The target is a cytochrome c domain-containing protein from Pseudomonadota. Its binding site combines a helical stretch with neighbouring loops.

Target sequence: MKMKIVAAALLMTASLAAYAEEPEQLAKSKSCFACHAMAKKLVGPSFKDVAAKYKNDKGAEDKLILKVLQGGSGVWGAVPMPPNQVTDAEAHQLVRWVLAQK

Starting minibinder, 90 residues: NPLARSLVDFIDASIVFMREVIESEDNGEEPYDPEDLKLMREQLKLFIVERHVRLFGSGKKEELENREIKTARDALAFLLEQKAIVEKKL

Predicted starting complex, target first:
């Protein structure tokens, strides 16, 4: 009967969802909110302001991934963003999420 | 020691920010979302503890993780304390 196949598919999707970490939760686990908020500047720019600044920059994703991995300063002022302890995959996930903010 | 340098720079920027928050609160102003500030204080602690352990080992990890940081004044005191410790590694 096809009911067992449907039940197995639901279990597989639930398991994949349990392994997927939402980008906001990933940002919390990496202490991004020590300097950033979603809508308003704290020590660093809000993620909304970052998204707006790079809205029309085709190279934004690559630039921001490097900043997340290596750290950087100068774009937002003299205070540097420290290098973050993330994998390349995590940096891509975080940057895509930040650039999607409106 | 580049880890110590980056941590002192982070702490210095956080100190400047916390002094601004304290001044605004003392003046009866609320320029920042209270929930954003609460999350920031929790995240400051995690950021600092992780790097403190890398610089000094885990002997103080549990004490620092259990430190109550409920206000901007609590955060400023914690930041000043950690700055003095981390500067020894510069």
């Amino acid at each position: 009967m096809k009911m067992k196949i449907v039940a197995a598919a639901l279990l597989m999707t639930a398991s994949l969802a349990a392994y997927a970490e939402e980008p906001e939760q990933l940002a919390k686990s990496k202490s991004c909110f020590a300097c950033h908020a979603m809508a308003k500047k704290l020590v660093g720019p809000s993620f909304k302001d970052v998204a707006a600044k790079y809205k029309n920059d085709k190279g934004a994703e690559d630039k921001l991934i490097l900043k997340v991995l290596q750290g950087g300063s100068g774009v937002w002022g003299a205070v540097p963003m420290p290098p973050n302890q993330v994998t390349d995959a995590e940096a891509h996930q975080l940057v895509r999420w930040v650039l999607a903010q409106k | 020691n580049p880890l110590a340098r980056s941590l002192v720079d982070f702490i210095d920027a956080s100190i400047v920010f916390m002094r601004e928050v304290i001044e605004s609160e003392d003046n009866g102003e609320e320029p920042y979302d209270p929930e954003d500030l609460k999350l920031m204080r929790e995240q400051l602690k995690l950021f600092i503890v992780e790097r403190h352990v890398r610089l000094f080992g885990s002997g103080k990890k549990e004490e620092l993780e259990n430190r109550e940081i409920k206000t901007a004044r609590d955060a400023l005191a914690f930041l000043l304390e950690q700055k003095a410790i981390v500067e020894k590694k510069l």

All structures and binding effects described here come from computation, not experiment. Each round mutates the template, the best design so far, and is compared with it. Mutations always refer to the binder.

## Round 1: position 31

What does Pro31Ala do in a binder loop?

Prediction: The mutation is predicted to be neutral, and the template stays. Both residues hydrogen-bond to target Lys40 through their backbone, which probably explains why the side chain matters little.

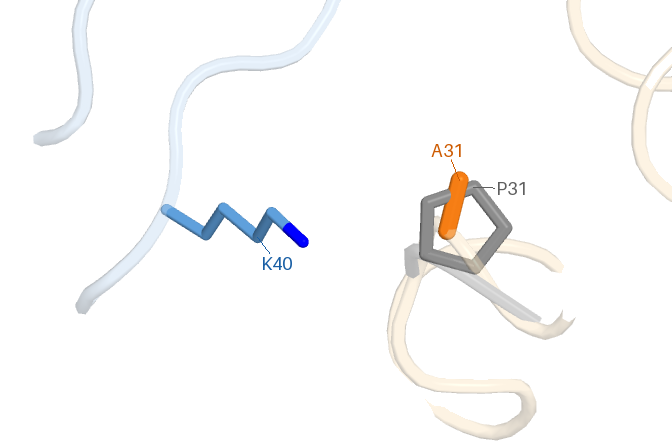
Pro31Ala beside target Lys40, with the old side chain gray, the new one orange and the target blue. These views use one predicted model apiece and draw its polar contacts as dashes; only those that persist from model to model count as bonds in the text.

## Round 2: position 43

How does Gln43Glu fare in binder helix 2?

Prediction: Predicted affinity falls. Gln43 hydrogen-bonds to the backbone of target Lys28 and Phe33. Glutamate touches the same neighbours but loses the Lys28 bond, plausibly because its carboxylate cannot donate a hydrogen bond as an amide can.

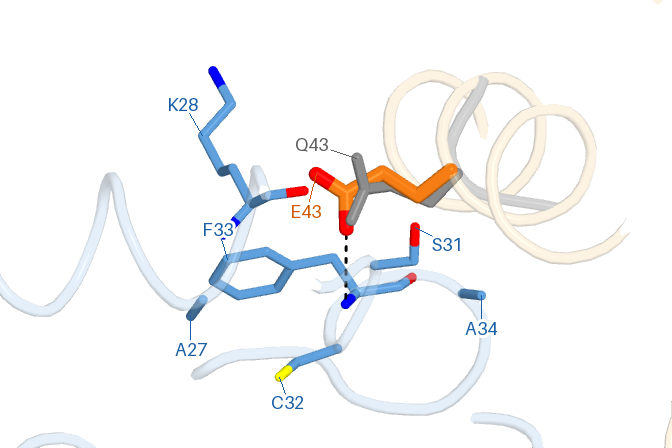
Gln43Glu with target Lys28, Ser31, Phe33 and Ala34.

## Round 3: positions 40 and 43

What follows from Met40Tyr + Gln43Asn, both in helix 2?

Prediction: Predicted affinity is about the same, so the pair is not kept. Tyr40, like methionine, contacts target Ala34 and Leu42, and Asn43 adds a hydrogen bond to the backbone of target Cys32. Binder Leu39 and Leu46 gain contacts, while binder Arg54 loses its bond to target Gln85. The mutations could each be neutral or could cancel.

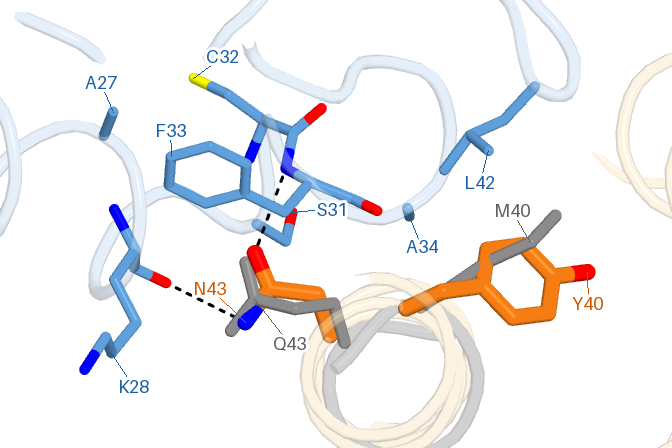
Met40Tyr + Gln43Asn with target Lys28, Cys32, Phe33, Ala34 and Leu42.

## Round 4: positions 39 and 47

What happens with Leu39His + Phe47Ile in helix 2?

Prediction: Predicted affinity is far lower. In the template, Leu39 rests against target Phe33, and Phe47 against target Ser31 and Pro82. The mutant cannot be placed reliably on the target. Added polarity at 39 or the missing ring at 47 could be responsible.

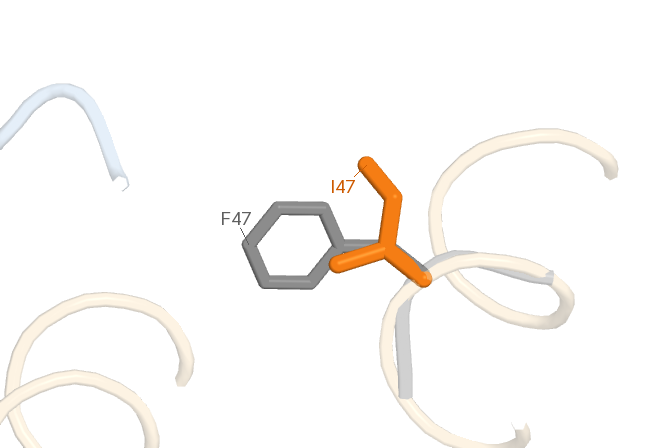
Phe47Ile, with the template laid onto the new pose and no target residue near enough to draw.

## Round 5: position 10

What is the effect of Phe10Lys in helix 1?

Prediction: The modelled interface deteriorates. Phe10 lies against target Ala34 and Cys35, whereas lysine keeps only Cys35. A flexible, charged chain probably covers these small nonpolar residues less well than a ring.

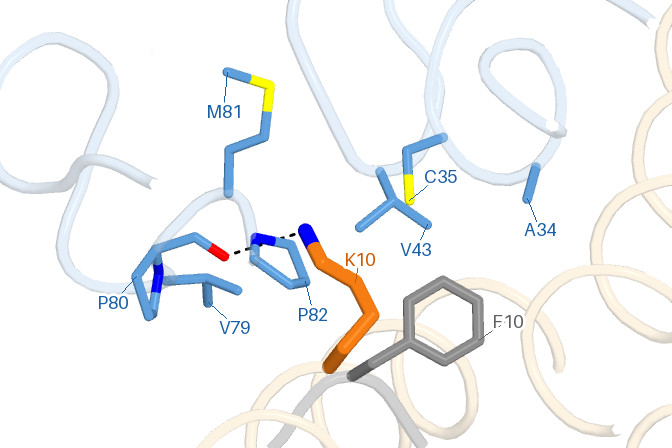
Phe10Lys with target Ala34, Cys35, Val43 and Val79.

## Round 6: position 43

How does Gln43Thr compare with the template?

Prediction: It is inferior by the score. Threonine hydrogen-bonds to the backbone of target Phe33 and Ala34, but gives up the bond to target Lys28 and the contact with Ser31. Its short, branched side chain may be unable to span this stretch.

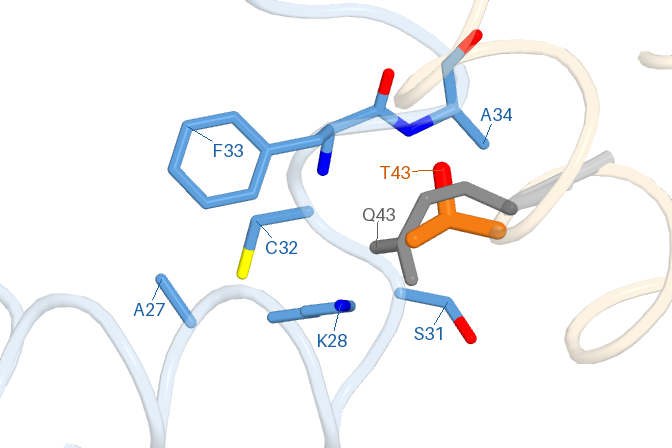
Gln43Thr with target Lys28, Ser31, Phe33 and Ala34.

## Round 7: position 43

What does Gln43Asn do alone?

Prediction: Predicted affinity rises, and this variant becomes the template. Asparagine keeps the bonds to the backbone of target Lys28 and Phe33 and adds one to Cys32. Binder Leu39 now touches target Lys28, binder Leu46 meets target Ser29, and binder Arg51 bonds to the backbone of target Pro83. The shorter amide may let helix 2 settle closer. The result also suggests that Met40Tyr offset this gain in round 3.

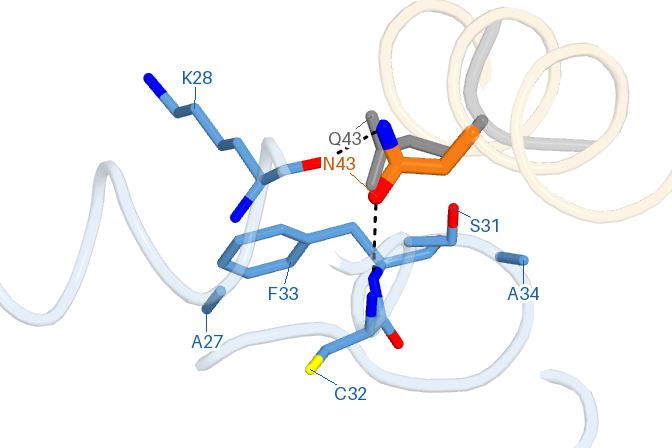
Gln43Asn with target Lys28, Cys32, Phe33 and Ala34.

## Round 8: position 44

How does Leu44Phe fare in helix 2?

Prediction: The mutation is predicted to be deleterious. Leu44 only grazes target Ala34, and phenylalanine makes fuller contact, so the contacts do not explain the loss. The ring may be too bulky here.

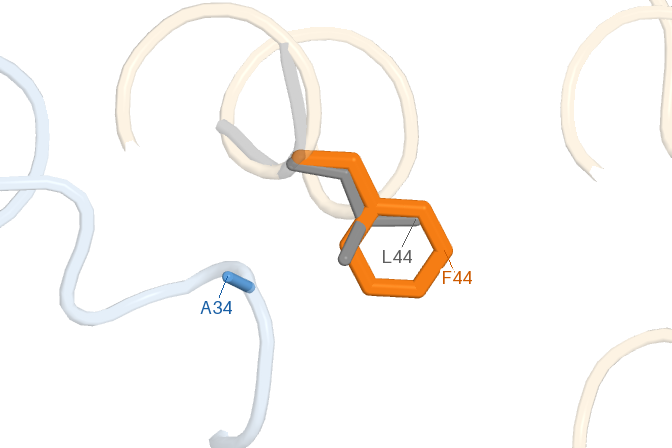
Leu44Phe beside target Ala34.

## Round 9: position 43

What follows from Asn43Arg?

Prediction: Predicted affinity falls steeply. Asn43 bonds to the backbone of target Lys28, Cys32 and Phe33, but with arginine no dependable binding arrangement emerges. A long, charged side chain probably cannot fit where the small amide sits.

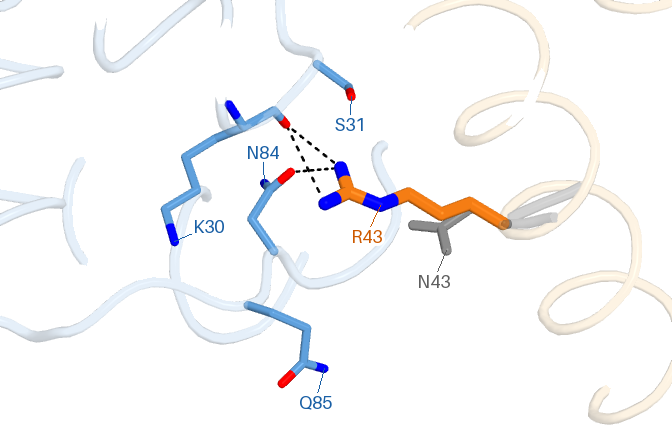
Asn43Arg, with the template laid onto the new pose, near target Lys30, Ser31, Asn84 and Gln85.

## Round 10: position 54

What does Arg54Gln do, further along helix 2?

Prediction: The variant is superior by the score and becomes the template. Both residues hydrogen-bond to target Gln85. The backbone of binder Asn43 gains a bond to target Ser31, while binder Ala13 leaves target Val79 and binder Arg51 loses its bond to target Pro83. This mixed exchange offers no clear reason for the gain.

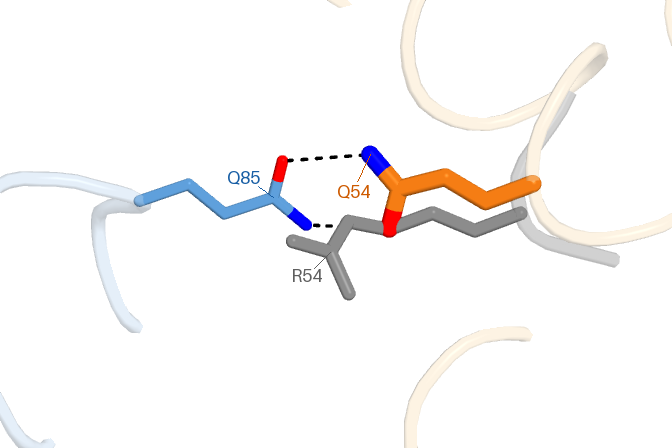
Arg54Gln beside target Gln85.

## Round 11: position 40

What is the effect of Met40Val?

Prediction: Predicted affinity is lower. Methionine spans target Ala34 and Leu42, while valine reaches only Ala34. Its shorter reach and weaker preference for helices may both contribute.

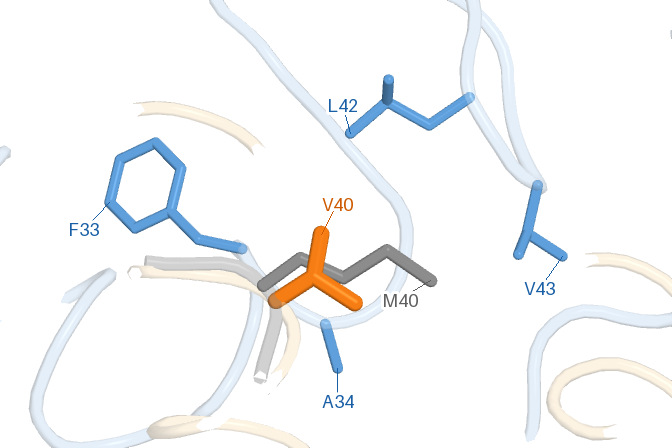
Met40Val with target Phe33, Ala34, Leu42 and Val43.

## Round 12: positions 44 and 51

What happens with Leu44Tyr + Arg51Ala in helix 2?

Prediction: The modelled interface deteriorates sharply. In the template, Leu44 brushes target Ala34 and Arg51 lies against target Gln85; the mutant's placement is too uncertain to assign contacts. A ring at 44 was unfavourable in round 8, but shortening residue 51 may also matter.

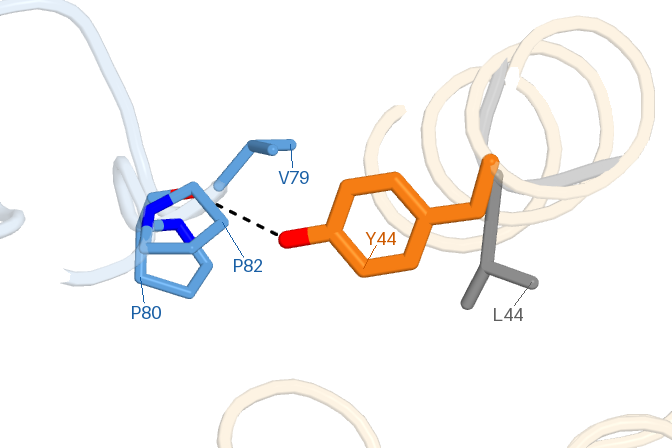
Leu44Tyr, with the template laid onto the new pose, near target Val79, Pro80 and Pro82.

## Round 13: position 59

How does Gly59Glu fare in a binder loop?

Prediction: Predicted affinity is essentially unchanged, and the template stays. Neither residue makes lasting contact with the target, which probably explains the indifference, although binder Leu44 gains contact with target Ala34.

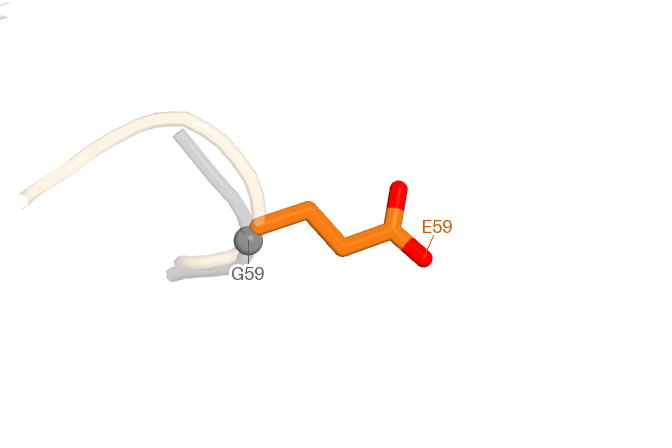
Gly59Glu, with no target residue near enough to draw.

## Round 14: position 39

What does Leu39Lys do?

Prediction: It is predicted to be strongly deleterious. Leucine contacts target Lys28 and Phe33, and lysine keeps only Phe33. Its positive charge may be repelled by target Lys28, and it is probably a poorer nonpolar partner for the ring.

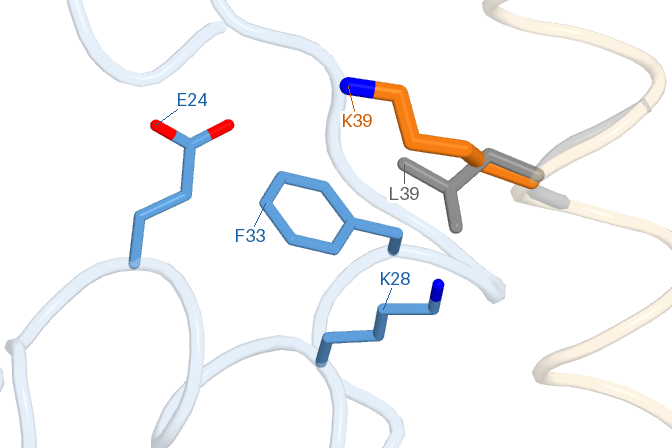
Leu39Lys with target Glu24, Lys28 and Phe33.

## Round 15: positions 14 and 44

What follows from Ser14Asn + Leu44Ile, in helices 1 and 2?

Prediction: The modelled interface improves, and both mutations enter the template. Ser14 has no stable target contact, whereas Asn14 lightly touches target Ala34, Cys35 and Val43. Ile44 sits more fully against target Ala34 than leucine, while binder Met40 loses target Leu42. The pair may fit better around Ala34, but neither mutation can be credited alone.

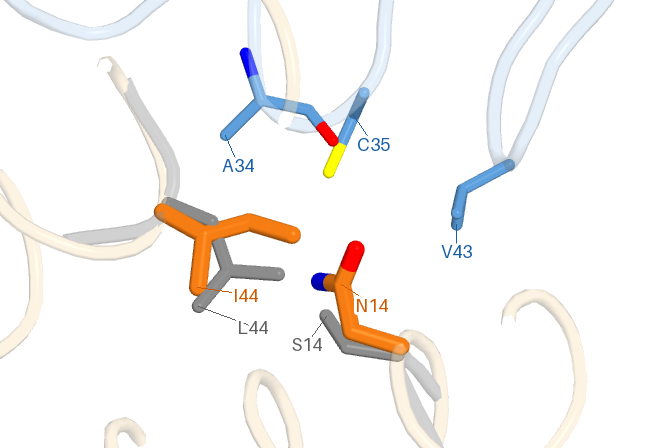
Ser14Asn + Leu44Ile with target Ala34, Cys35 and Val43.

## Round 16: position 47

How does Phe47Asp compare with the template?

Prediction: It is far inferior by the score. Aspartate keeps the contact and backbone hydrogen bond with target Ser31 but loses target Pro82. Aromatic rings stack well against proline, and a small charged group is probably a poor substitute.

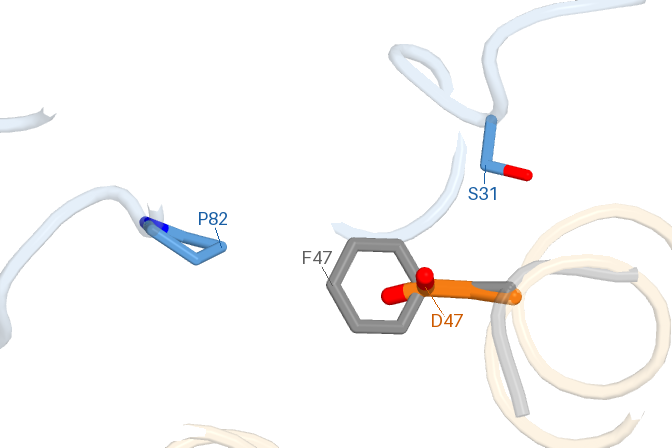
Phe47Asp with target Ser31 and Pro82.

## Round 17: position 51

What is the effect of Arg51Met?

Prediction: Predicted affinity falls. Arginine rests against target Gln85, which methionine hardly reaches, and binder Gln54 loses its hydrogen bond to that residue. The long, polar arginine may help hold Gln85 in place.

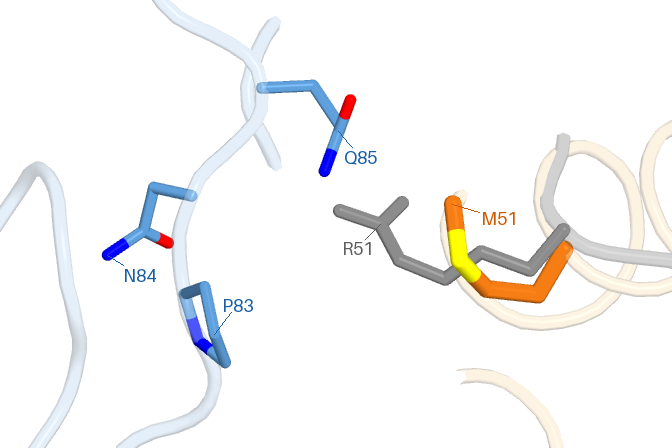
Arg51Met with target Pro83, Asn84 and Gln85.

## Round 18: positions 43 and 54

What happens with Asn43Gln + Gln54Met?

Prediction: The pair is predicted to be deleterious. Gln43 gains a bond to the backbone of target Cys32 and a contact with Lys28, but loses the bond to target Ser31. Met54 lacks glutamine's hydrogen bond to target Gln85. Binder Leu39 and Arg51 lose target Lys28 and Gln85 respectively, though binder Met40 regains target Leu42. Either mutation could account for the decline.

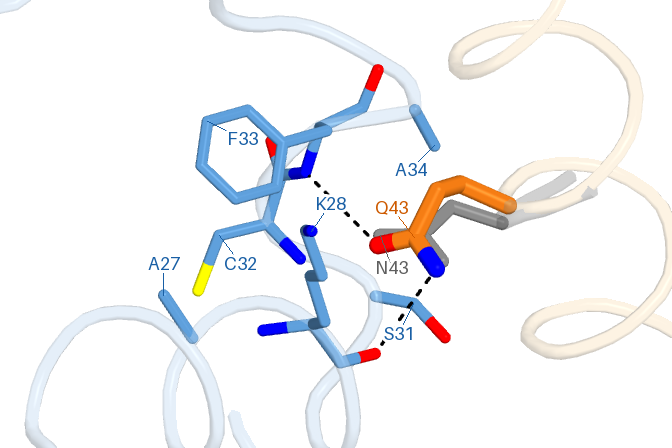
Asn43Gln with target Lys28, Ser31, Cys32, Phe33 and Ala34.

## The overall best

The round 15 design ranks highest. It carries Ser14Asn + Gln43Asn + Leu44Ile + Arg54Gln, and its predicted affinity is far higher than that of the start.

Final sequence: NPLARSLVDFIDANIVFMREVIESEDNGEEPYDPEDLKLMRENIKLFIVERHVQLFGSGKKEELENREIKTARDALAFLLEQKAIVEKKL

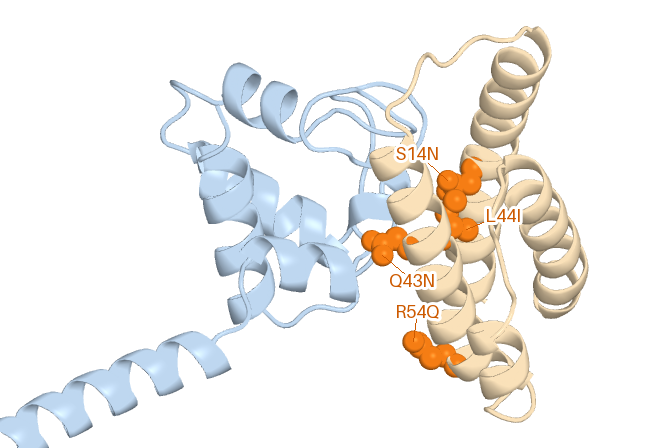
The final complex, with the target pale blue, the binder pale orange and side chains that differ from the start as orange spheres.

## What this target wants

The predictions favour a small amide at binder position 43, bonded to the target backbone at Lys28 and Phe33. Asparagine outranks glutamine, while glutamate, threonine and especially arginine are best avoided.

Around it, they favour nonpolar binder residues: Leu39 against target Lys28 and Phe33, Phe47 against target Ser31 and Pro82, and Phe10 against target Ala34 and Cys35. The charged replacements tried at these positions all lower predicted affinity, most sharply at 39 and 47. Beside target Ala34, methionine is preferred to valine and apparently tyrosine at binder position 40. Binder Ile44 does well together with Asn14, whereas aromatic rings at 44 appear unfavourable.

Facing target Gln85, the predictions favour polar partners, binder Arg51 and Gln54, and both variants with methionine at one of these positions rank lower.